**Mutations in a minibinder against a CdiI immunity protein domain from Actinoplanes**

The target is a CdiI immunity protein domain-containing protein from Actinoplanes, and the sequence used here may be one domain of it. CdiI proteins are known for protecting bacteria from toxins delivered by neighbouring cells through contact-dependent growth inhibition.

Target sequence: MDMSDLPEPLRARMAERDARSSMKVLQDFVARYLPEADGVEEMRADFLYTAGYNVSSLRQDLKAIEAVLAERPAAGVLSRLVAWEGNWVLDDPSDEGAARFLGELAQVLREVIGRAEAG

The binder is a minibinder of 74 residues, with a long first helix followed by three strands.

Starting binder sequence: SRRELYRQAGDAAYEVHAEHGRVVELDTDLEVSEDPDPVADRPYRLSLRYEIAFVDREGRPRILTGELRDDDDQ

Here is the predicted structure of the unmutated complex.
């Protein structure tokens, strides 16, 4: 792993982060970025800000979104995640609307990560 | 607010990055607790504990910790 060069306490810490479930990572992501954001463009600015010091966390967030969407969570899981954990009002508040919104955020994350890695 | 707390934690991480170089992780743990005053008509209390793991300019592992509260000042 490229992180094998980190001092041992940090390497162990990163291994613990990698052990978190995709749903836990996604819940933390939603709690961090969605509440009180003024739309997807403000979240894009937040992702760009984070990328200035820690692109790796954004990669973990992206991976978690993709994994959770592929799992097809039980009814209500995605809609409640966005509405309650994110305090975010979607035009379509169903699970399908929530999944589409998370997919949009995943695409924004891909763009931000790609931009940061190109520089 | 929740967003403001996360922004403040990110600002701390950015300062570490600017001063010491490589931030490895900003880990946050948001605590939401009910207001203990049963007659108060106000929102839940929020606090955000954070840890910034980084490698300093001498290559040594460092962790900076802090706690932010969603009361009147922070």
């Amino acid at each position: 792993m490229d992180m094998s060069d980190l001092p041992e306490p940090l390497r162990a810490r990163m291994a613990e982060r990698d052990a978190r479930s995709s749903m836990k990572v996604l819940q933390d992501f939603v709690a961090r970025y969605l509440p009180e954001a003024d739309g997807v463009e403000e979240m894009r600015a937040d992702f760009l800000y984070t990328a200035g010091y820690n692109v790796s966390s954004l990669r973990q967030d992206l991976k978690a979104i993709e994994a959770v969407l592929a799992e097809r969570p039980a009814a209500g899981v995605l809609s409640r995640l966005v509405a309650w954990e994110g305090n975010w009002v979607l035009d379509d508040p169903s699970d399908e609307g929530a999944a589409r919104f998370l997919g949009e955020l995943a695409q924004v994350l891909r763009e931000v990560i790609g931009r940061a890695e190109a520089g | 607010s929740r967003r403001e707390l996360y922004r403040q934690a990110g600002d701390a991480a950015y300062e570490v990055h600017a001063e010491h170089g490589r931030v490895v992780e900003l880990d946050t743990d948001l605590e939401v607790s009910e207001d203990p005053d049963p007659v108060a008509d106000r929102p839940y209390r929020l606090s955000l504990r954070y840890e910034i793991a980084f490698v300093d300019r001498e290559g040594r592992p460092r962790i900076l910790t802090g706690e932010l509260r969603d009361d009147d000042d922070q």

The target site is largely helical, with loops at its edges. One part, around Glu42 and Asp46, is acidic, and another, around Arg13 and Arg17, is basic. Tyr49, Gly52 and Tyr53 form an aromatic stretch with a small residue in it, while Leu6, Pro7, Pro9 and Leu10 offer a greasy surface near the N-terminus. The binder's helix 1 faces the acidic and aromatic parts: its Arg3 and Arg7 form salt bridges with the target's acids, and its Tyr14 packs on Tyr49, Gly52 and Tyr53. Strand 1 brings Glu25 and Asp27 to the target's arginines. Structures and effects on binding alike come from a structure prediction model and its scoring of the interface; none was measured. Each step below starts from the baseline, the best design so far.

The first step combines three mutations: Ser1Ile in the N-terminal loop, Ala53Asn in strand 2 and Pro61Leu in strand 3. The modelled interaction gets weaker, and the baseline stays as it was. Before the change, Ser1 hydrogen-bonds to the target's Glu36, Pro61 packs on Pro7, Pro9 and Leu10, and Ala53 makes only slight contact with Leu10 and Arg13. The model does not settle on a dependable placement for the variant, so its new contacts cannot be read. One possible factor is that isoleucine has no polar side-chain group with which to keep the bond to Glu36, but the three effects cannot be separated.

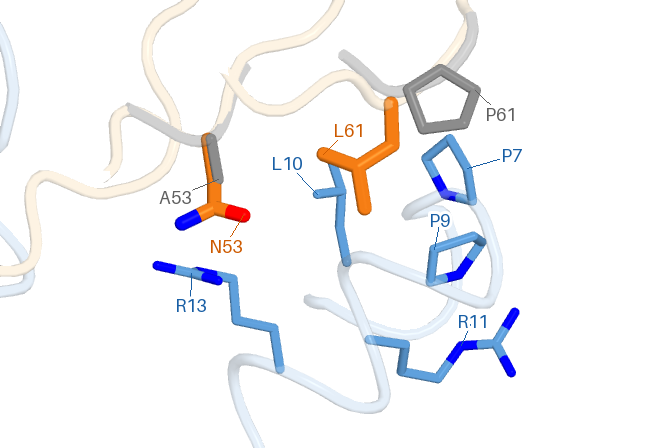
Close-up of Pro61Leu and Ala53Asn, with the variant laid onto the earlier design's pose, old side chains in gray, new ones in orange and the target's Pro7, Pro9, Leu10, Arg11 and Arg13 in blue. In every panel, a dashed line is a polar contact in that particular model; only those that persist from model to model count as bonds in the text.

The second step is a single mutation in the middle of helix 1, Tyr14His. The modelled interaction gets stronger, and His14 enters the baseline. Tyr14 packs on the target's Tyr49, Gly52 and Tyr53; His14 keeps all three contacts and adds a side-chain hydrogen bond to the backbone of Tyr49. Histidine is smaller than tyrosine but still aromatic and polar, which probably suits this surface. The binder's Val23 also comes to pack on Tyr53.

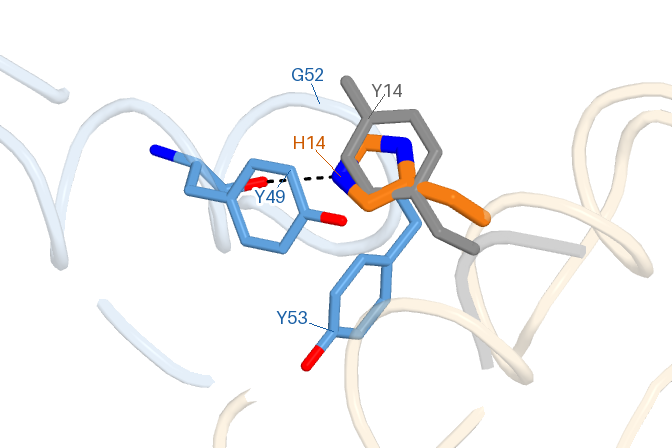
Close-up of Tyr14His with the target's Tyr49, Gly52 and Tyr53.

Next, His14Arg is paired with Arg22Gln, in the loop before strand 1. The modelled interaction gets weaker, so His14 and Arg22 remain. Arg14 still hydrogen-bonds to the backbone of Tyr49 and packs on Tyr49 and Tyr53, but its packing on Gly52 is gone. Elsewhere, the binder's His17 loses its bond to the backbone of Gly52, and Val24 loses a backbone hydrogen bond to Asn54. Arginine is long, flexible and not aromatic, so it may be a poorer partner for the two tyrosines, though Arg22Gln may contribute too.

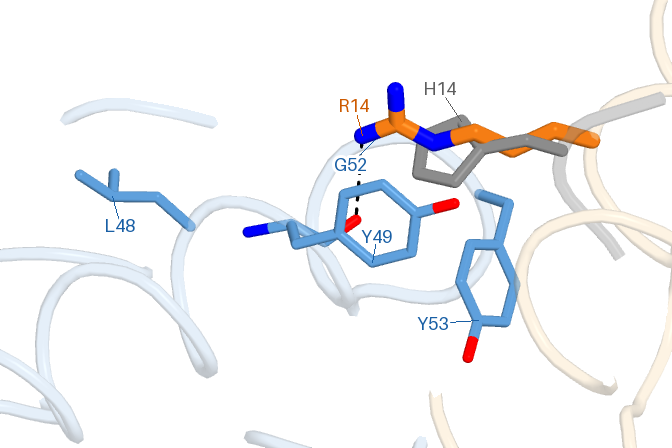
Close-up of His14Arg with the target's Leu48, Tyr49, Gly52 and Tyr53.

His14Arg then returns with a different partner, Val55Pro in strand 2. This time the modelled interaction is practically unchanged, and the baseline is kept. Arg14 now packs only on Tyr49, and position 55 shifts its packing from Pro7 to Leu10. There are gains to set against the losses: Arg7 forms a salt bridge with Asp46, and Arg22 bonds to the backbone of Asp2. These new polar contacts may offset what is lost around position 14.

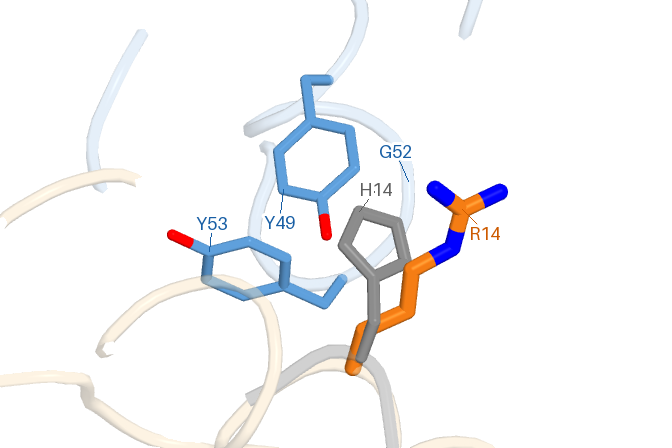
Close-up of His14Arg with the target's Tyr49, Gly52 and Tyr53.

Asp27Glu, in strand 1, is tried alone. The modelled interaction stays about level, and Asp27 is retained. In the baseline Asp27 forms salt bridges with both Arg13 and Arg17. Glu27 keeps both and also packs on Arg17, while the neighbouring Glu25 loses its own salt bridge with Arg13. Since the negative charge is preserved, a small effect is unsurprising.

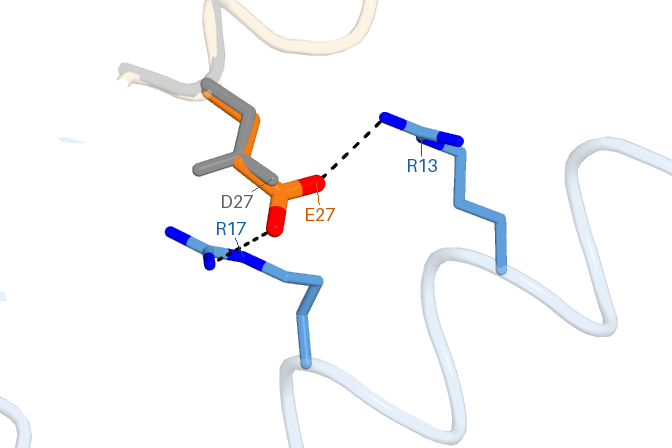
Close-up of Asp27Glu with the target's Arg13 and Arg17.

The following step joins His14Lys, Arg22Pro and Val55Pro. The modelled interaction gets weaker, and none of the three is carried forward. Lys14 packs on Tyr49 and Tyr53 but has neither the histidine's contact with Gly52 nor its hydrogen bond to the Tyr49 backbone. Pro22 has no steady contact with the target, and Pro55 packs on Leu10 instead of Pro7. Lysine, like arginine, lacks an aromatic ring to set against the tyrosines, which may be part of the reason.

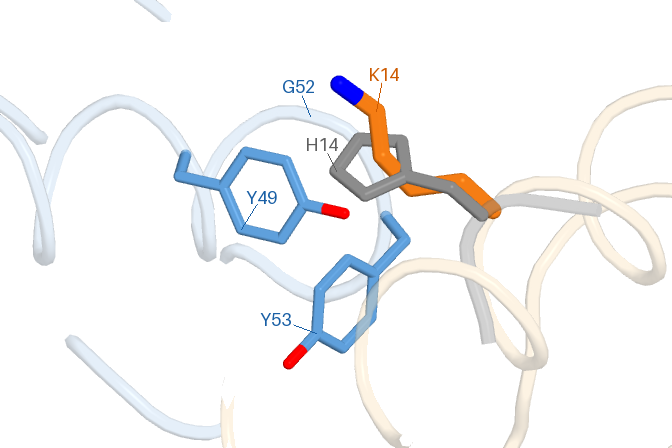
Close-up of His14Lys with the target's Tyr49, Gly52 and Tyr53.

Two strand residues change together next: Glu25Asp in strand 1 and Ile63Thr in strand 3. The modelled interaction gets stronger, and both mutations join the baseline. Asp25 keeps the salt bridges with Arg13 and Arg17 and the packing on Met14 and Arg17, and now packs on Arg13 as well. Residue 63 only grazes Arg13 before and after. Several contacts are lost elsewhere, including the bond from His17 to the backbone of Gly52, so the contact list does not fully explain the gain. The shorter acid may sit closer to the arginines, but the two mutations are not separated.

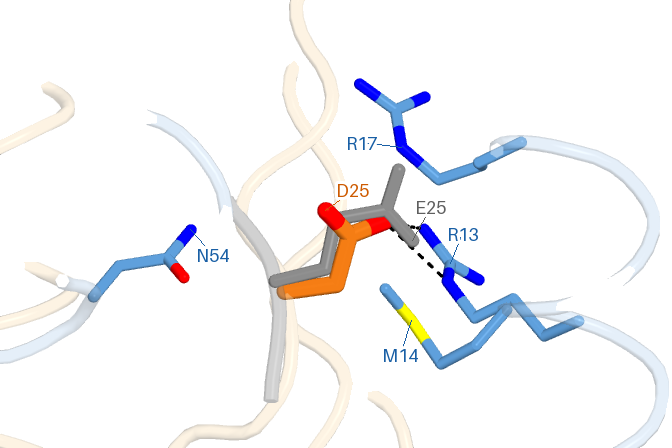
Close-up of Glu25Asp with the target's Arg13, Met14, Arg17 and Asn54.

Asp11Leu, in helix 1, is then combined with Arg22Met. The modelled interaction gets weaker, and Asp11 and Arg22 stay. Asp11 hydrogen-bonds to the target's Tyr49, whereas Leu11 hardly meets it. Met22 does gain packing on Met1 and Leu6, which evidently does not make up the difference. A likely factor is that leucine's side chain cannot form the hydrogen bond that aspartate gives.

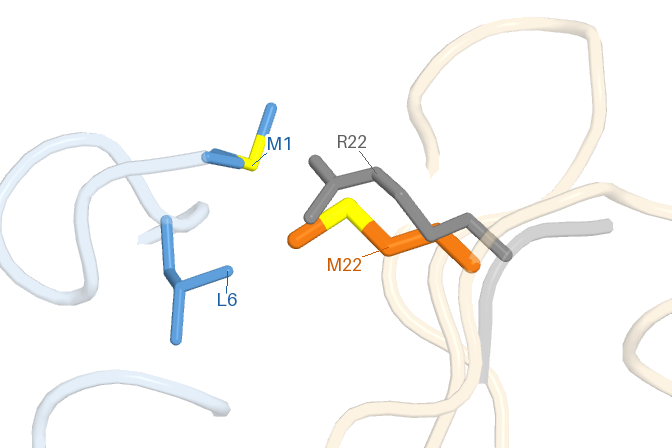
Close-up of Arg22Met with the target's Met1 and Leu6.

Gly10Ala, one helical turn before His14, comes with Arg60Gly, just ahead of strand 3's Pro61. The modelled interaction gets stronger, and the baseline takes up both. Gly10 only brushes Tyr49 and Tyr53, while Ala10 packs on both. Arg60 has no steady contact with the target, and Gly60 makes only a faint one with Pro7. The added methyl group is a plausible source of the gain, though Arg60Gly cannot be ruled out as a contributor.

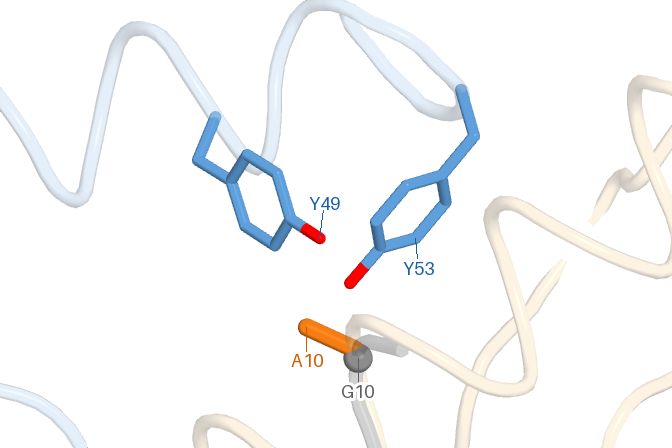
Close-up of Gly10Ala with the target's Tyr49 and Tyr53.

Three mutations follow together: His17Lys near the end of helix 1, Leu46Tyr in strand 2 and Glu67Val in strand 3. The modelled interaction gets stronger, and all three are adopted. His17 packs on Tyr53; Lys17 keeps that packing and hydrogen-bonds to the backbone of Gly52. Positions 46 and 67 have no steady contact with the target in either version. The new bond from lysine is the clearest change at the interface, but effects of the other two on the binder itself remain possible.

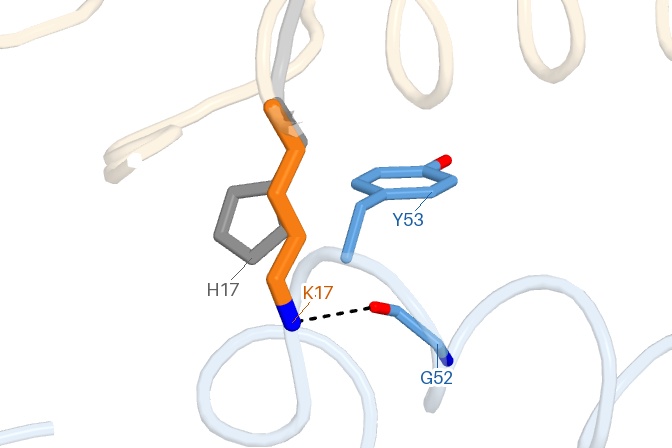
Close-up of His17Lys with the target's Gly52 and Tyr53.

Val39Ala, in a loop, is a single mutation. The modelled interaction does not move appreciably, and Val39 is kept. Neither side chain has steady contact with the target, which fits the lack of effect.

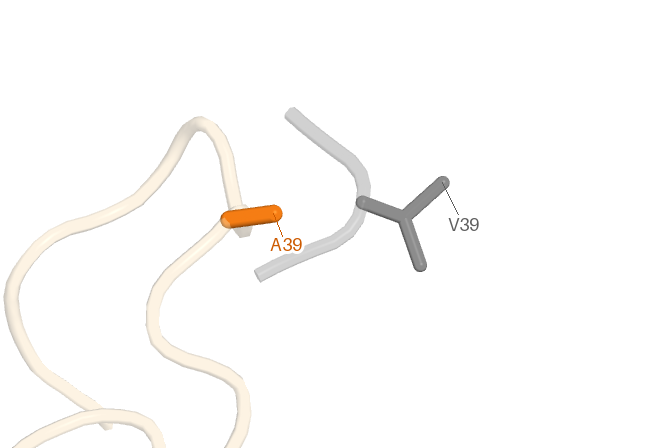
Close-up of Val39Ala, with the old binder laid onto the new pose and no target residue close enough to be drawn.

Asp27Glu is tested again, now with Ser47Thr in strand 2 and Thr65Arg in strand 3. The modelled interaction is much the same, and the baseline stands. Asp27 now bridges only to Arg17; Glu27 reaches both Arg13 and Arg17, but Asp25 no longer packs on Arg13. Positions 47 and 65 have no steady contact with the target. The two acids may simply be sharing the same arginines in a different way.

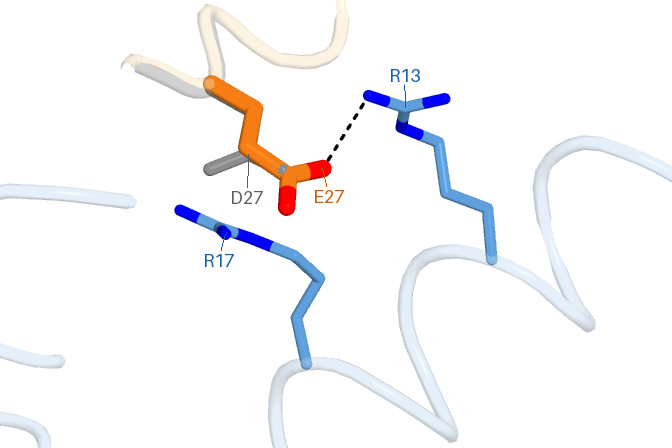
Close-up of Asp27Glu with the target's Arg13 and Arg17.

Arg22Gln and Asp27Thr are made together. Again the modelled interaction holds roughly steady, and neither is carried forward. Arg22 gives up a hydrogen bond to the backbone of Asp2 and a salt bridge with Asp5, leaving Gln22 only a light touch on Leu6. Thr27 loses the salt bridge with Arg17 but hydrogen-bonds to Arg13 and still packs on Arg17. That such losses cost so little is not explained by the contacts alone.

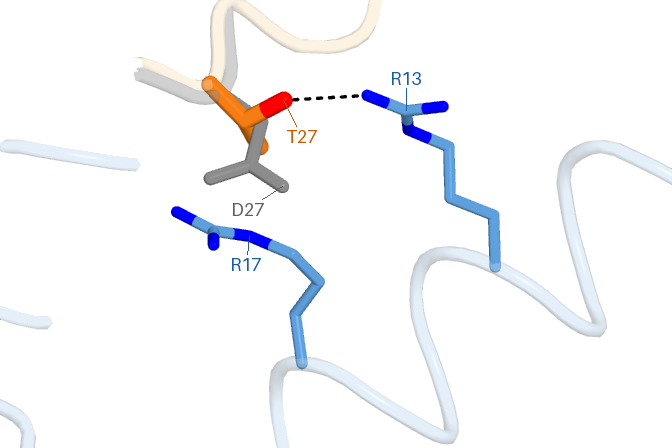
Close-up of Asp27Thr with the target's Arg13 and Arg17.

Arg2Leu, at the start of helix 1, is made alone. The modelled interaction gets weaker, and Arg2 remains. Arg2 hydrogen-bonds through its side chain to the backbone of Ala31 and packs on Pro35. Leu2 keeps the packing, and its own backbone bonds to Glu36, but its nonpolar side chain cannot replace the bond to Ala31, which probably accounts for the loss.

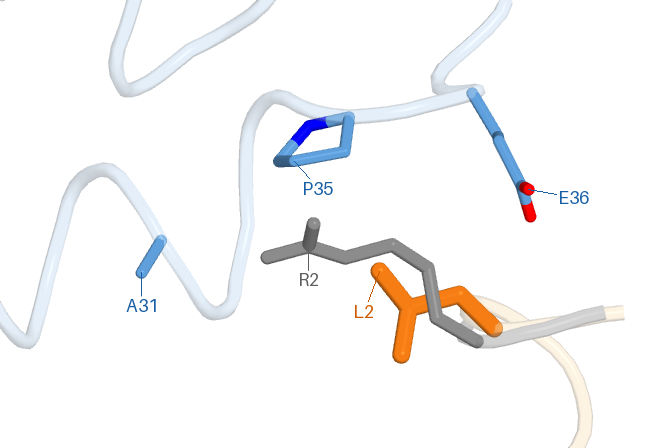
Close-up of Arg2Leu with the target's Ala31, Pro35 and Glu36.

The same position changes again in a set of three: Ser1Thr, Arg2Glu and Ala10Val. The modelled interaction gets much weaker, and the baseline is untouched. Thr1 keeps the hydrogen bond to Glu36, and Val10 still packs on Tyr49 and Tyr53. Glu2, however, loses the contacts of Arg2 and places a negative charge close to the target's Glu36. Repulsion between the two acids is the likeliest reason, although the mutations were not tested apart.

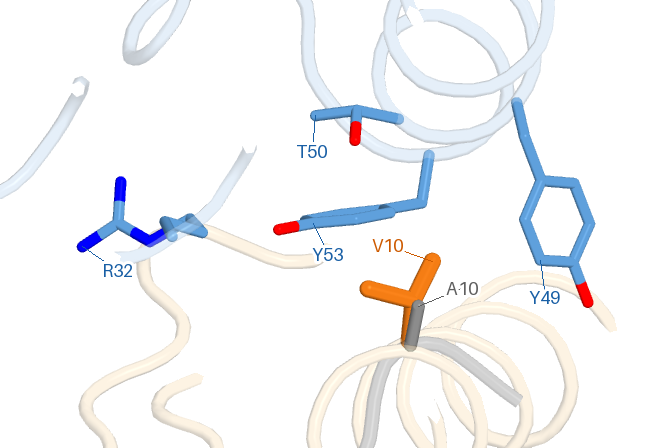
Close-up of Ala10Val with the target's Arg32, Tyr49, Thr50 and Tyr53.

Tyr6Arg and Ala13Gly, both in helix 1, are introduced together. The modelled interaction gets weaker, and Tyr6 and Ala13 are retained. Tyr6 packs on the target's Arg32; Arg6 still does, and also bonds to that residue's backbone. Gly13 has only a trace of the packing that Ala13 has on Tyr53. Placing a second positive charge beside Arg32 may be unfavourable, but the smaller residue at 13 may matter as well.

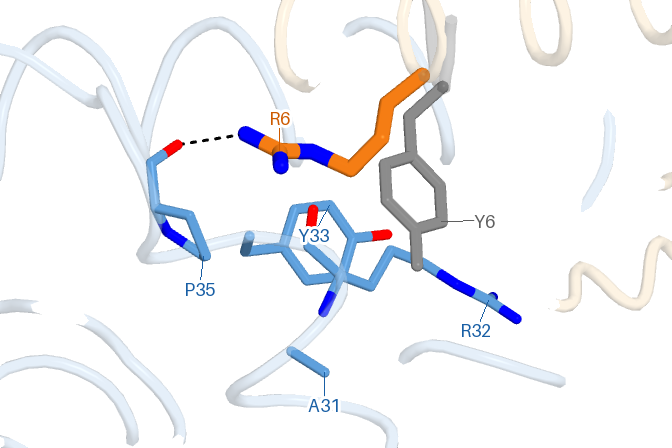
Close-up of Tyr6Arg with the target's Ala31, Arg32, Tyr33 and Pro35.

Asp27Glu appears once more, with Phe54Tyr in strand 2. The modelled interaction is essentially unaltered, and the baseline is kept. Glu27 again bridges to both arginines while Asp25 loses its packing on Arg13, and residue 54 barely meets Leu10 in either form. With the charge conserved at 27, little change is to be expected.

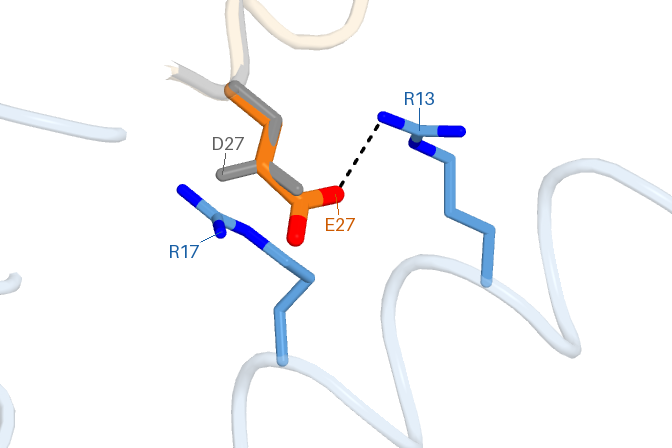
Close-up of Asp27Glu with the target's Arg13 and Arg17.

The best design overall is therefore the one reached with His17Lys, Leu46Tyr and Glu67Val. It also carries Tyr14His, Glu25Asp, Ile63Thr, Gly10Ala and Arg60Gly, and its modelled interaction is much stronger than that of the starting binder.

Best binder sequence: SRRELYRQAADAAHEVKAEHGRVVDLDTDLEVSEDPDPVADRPYRYSLRYEIAFVDREGGPRTLTGVLRDDDDQ

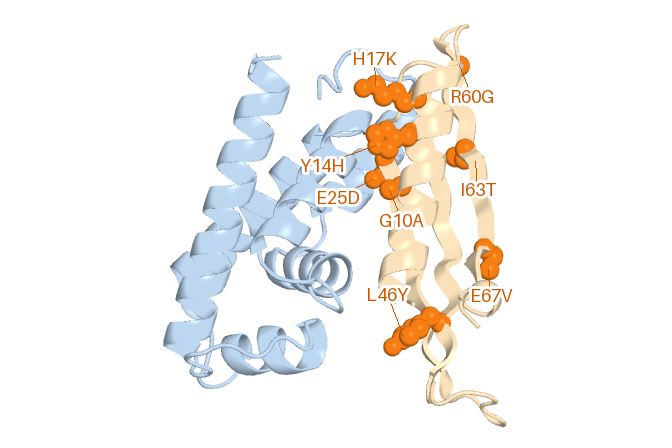
The whole final complex, with the target in pale blue, the binder in pale orange and the side chains that differ from the start as orange spheres.

Taken together, the predictions favor a binder whose first helix carries much of the interface. Against the target's Tyr49, Gly52 and Tyr53, they favor a small nonpolar residue at 10, histidine at 14 and, with less certainty, lysine at 17. Histidine is the best supported, since it improved the model when changed alone; arginine or lysine at 14 never did better, though each came with other mutations. Aspartate at 11 looks worth keeping for its bond to Tyr49. At the helix start, position 2 calls for a positive, hydrogen-bonding side chain: leucine alone weakens the modelled interaction, and an acid facing Glu36 is best avoided. Arg3, never varied, pairs with Glu42 and Asp46. Tyrosine at 6 and alanine at 13 are also favored, but were only tested together.

On strand 1, the target's Arg13 and Arg17 call for acids. Aspartate at 25 is part of an improved design, while position 27 is tolerant, accepting glutamate and, alongside another mutation, threonine. No replacement of Arg22 helped, although none was tested alone. Pro61 suits the greasy patch of Pro7, Pro9 and Leu10, but its importance is not isolated. Positions without target contact, such as 39, offer little direct gain at the interface.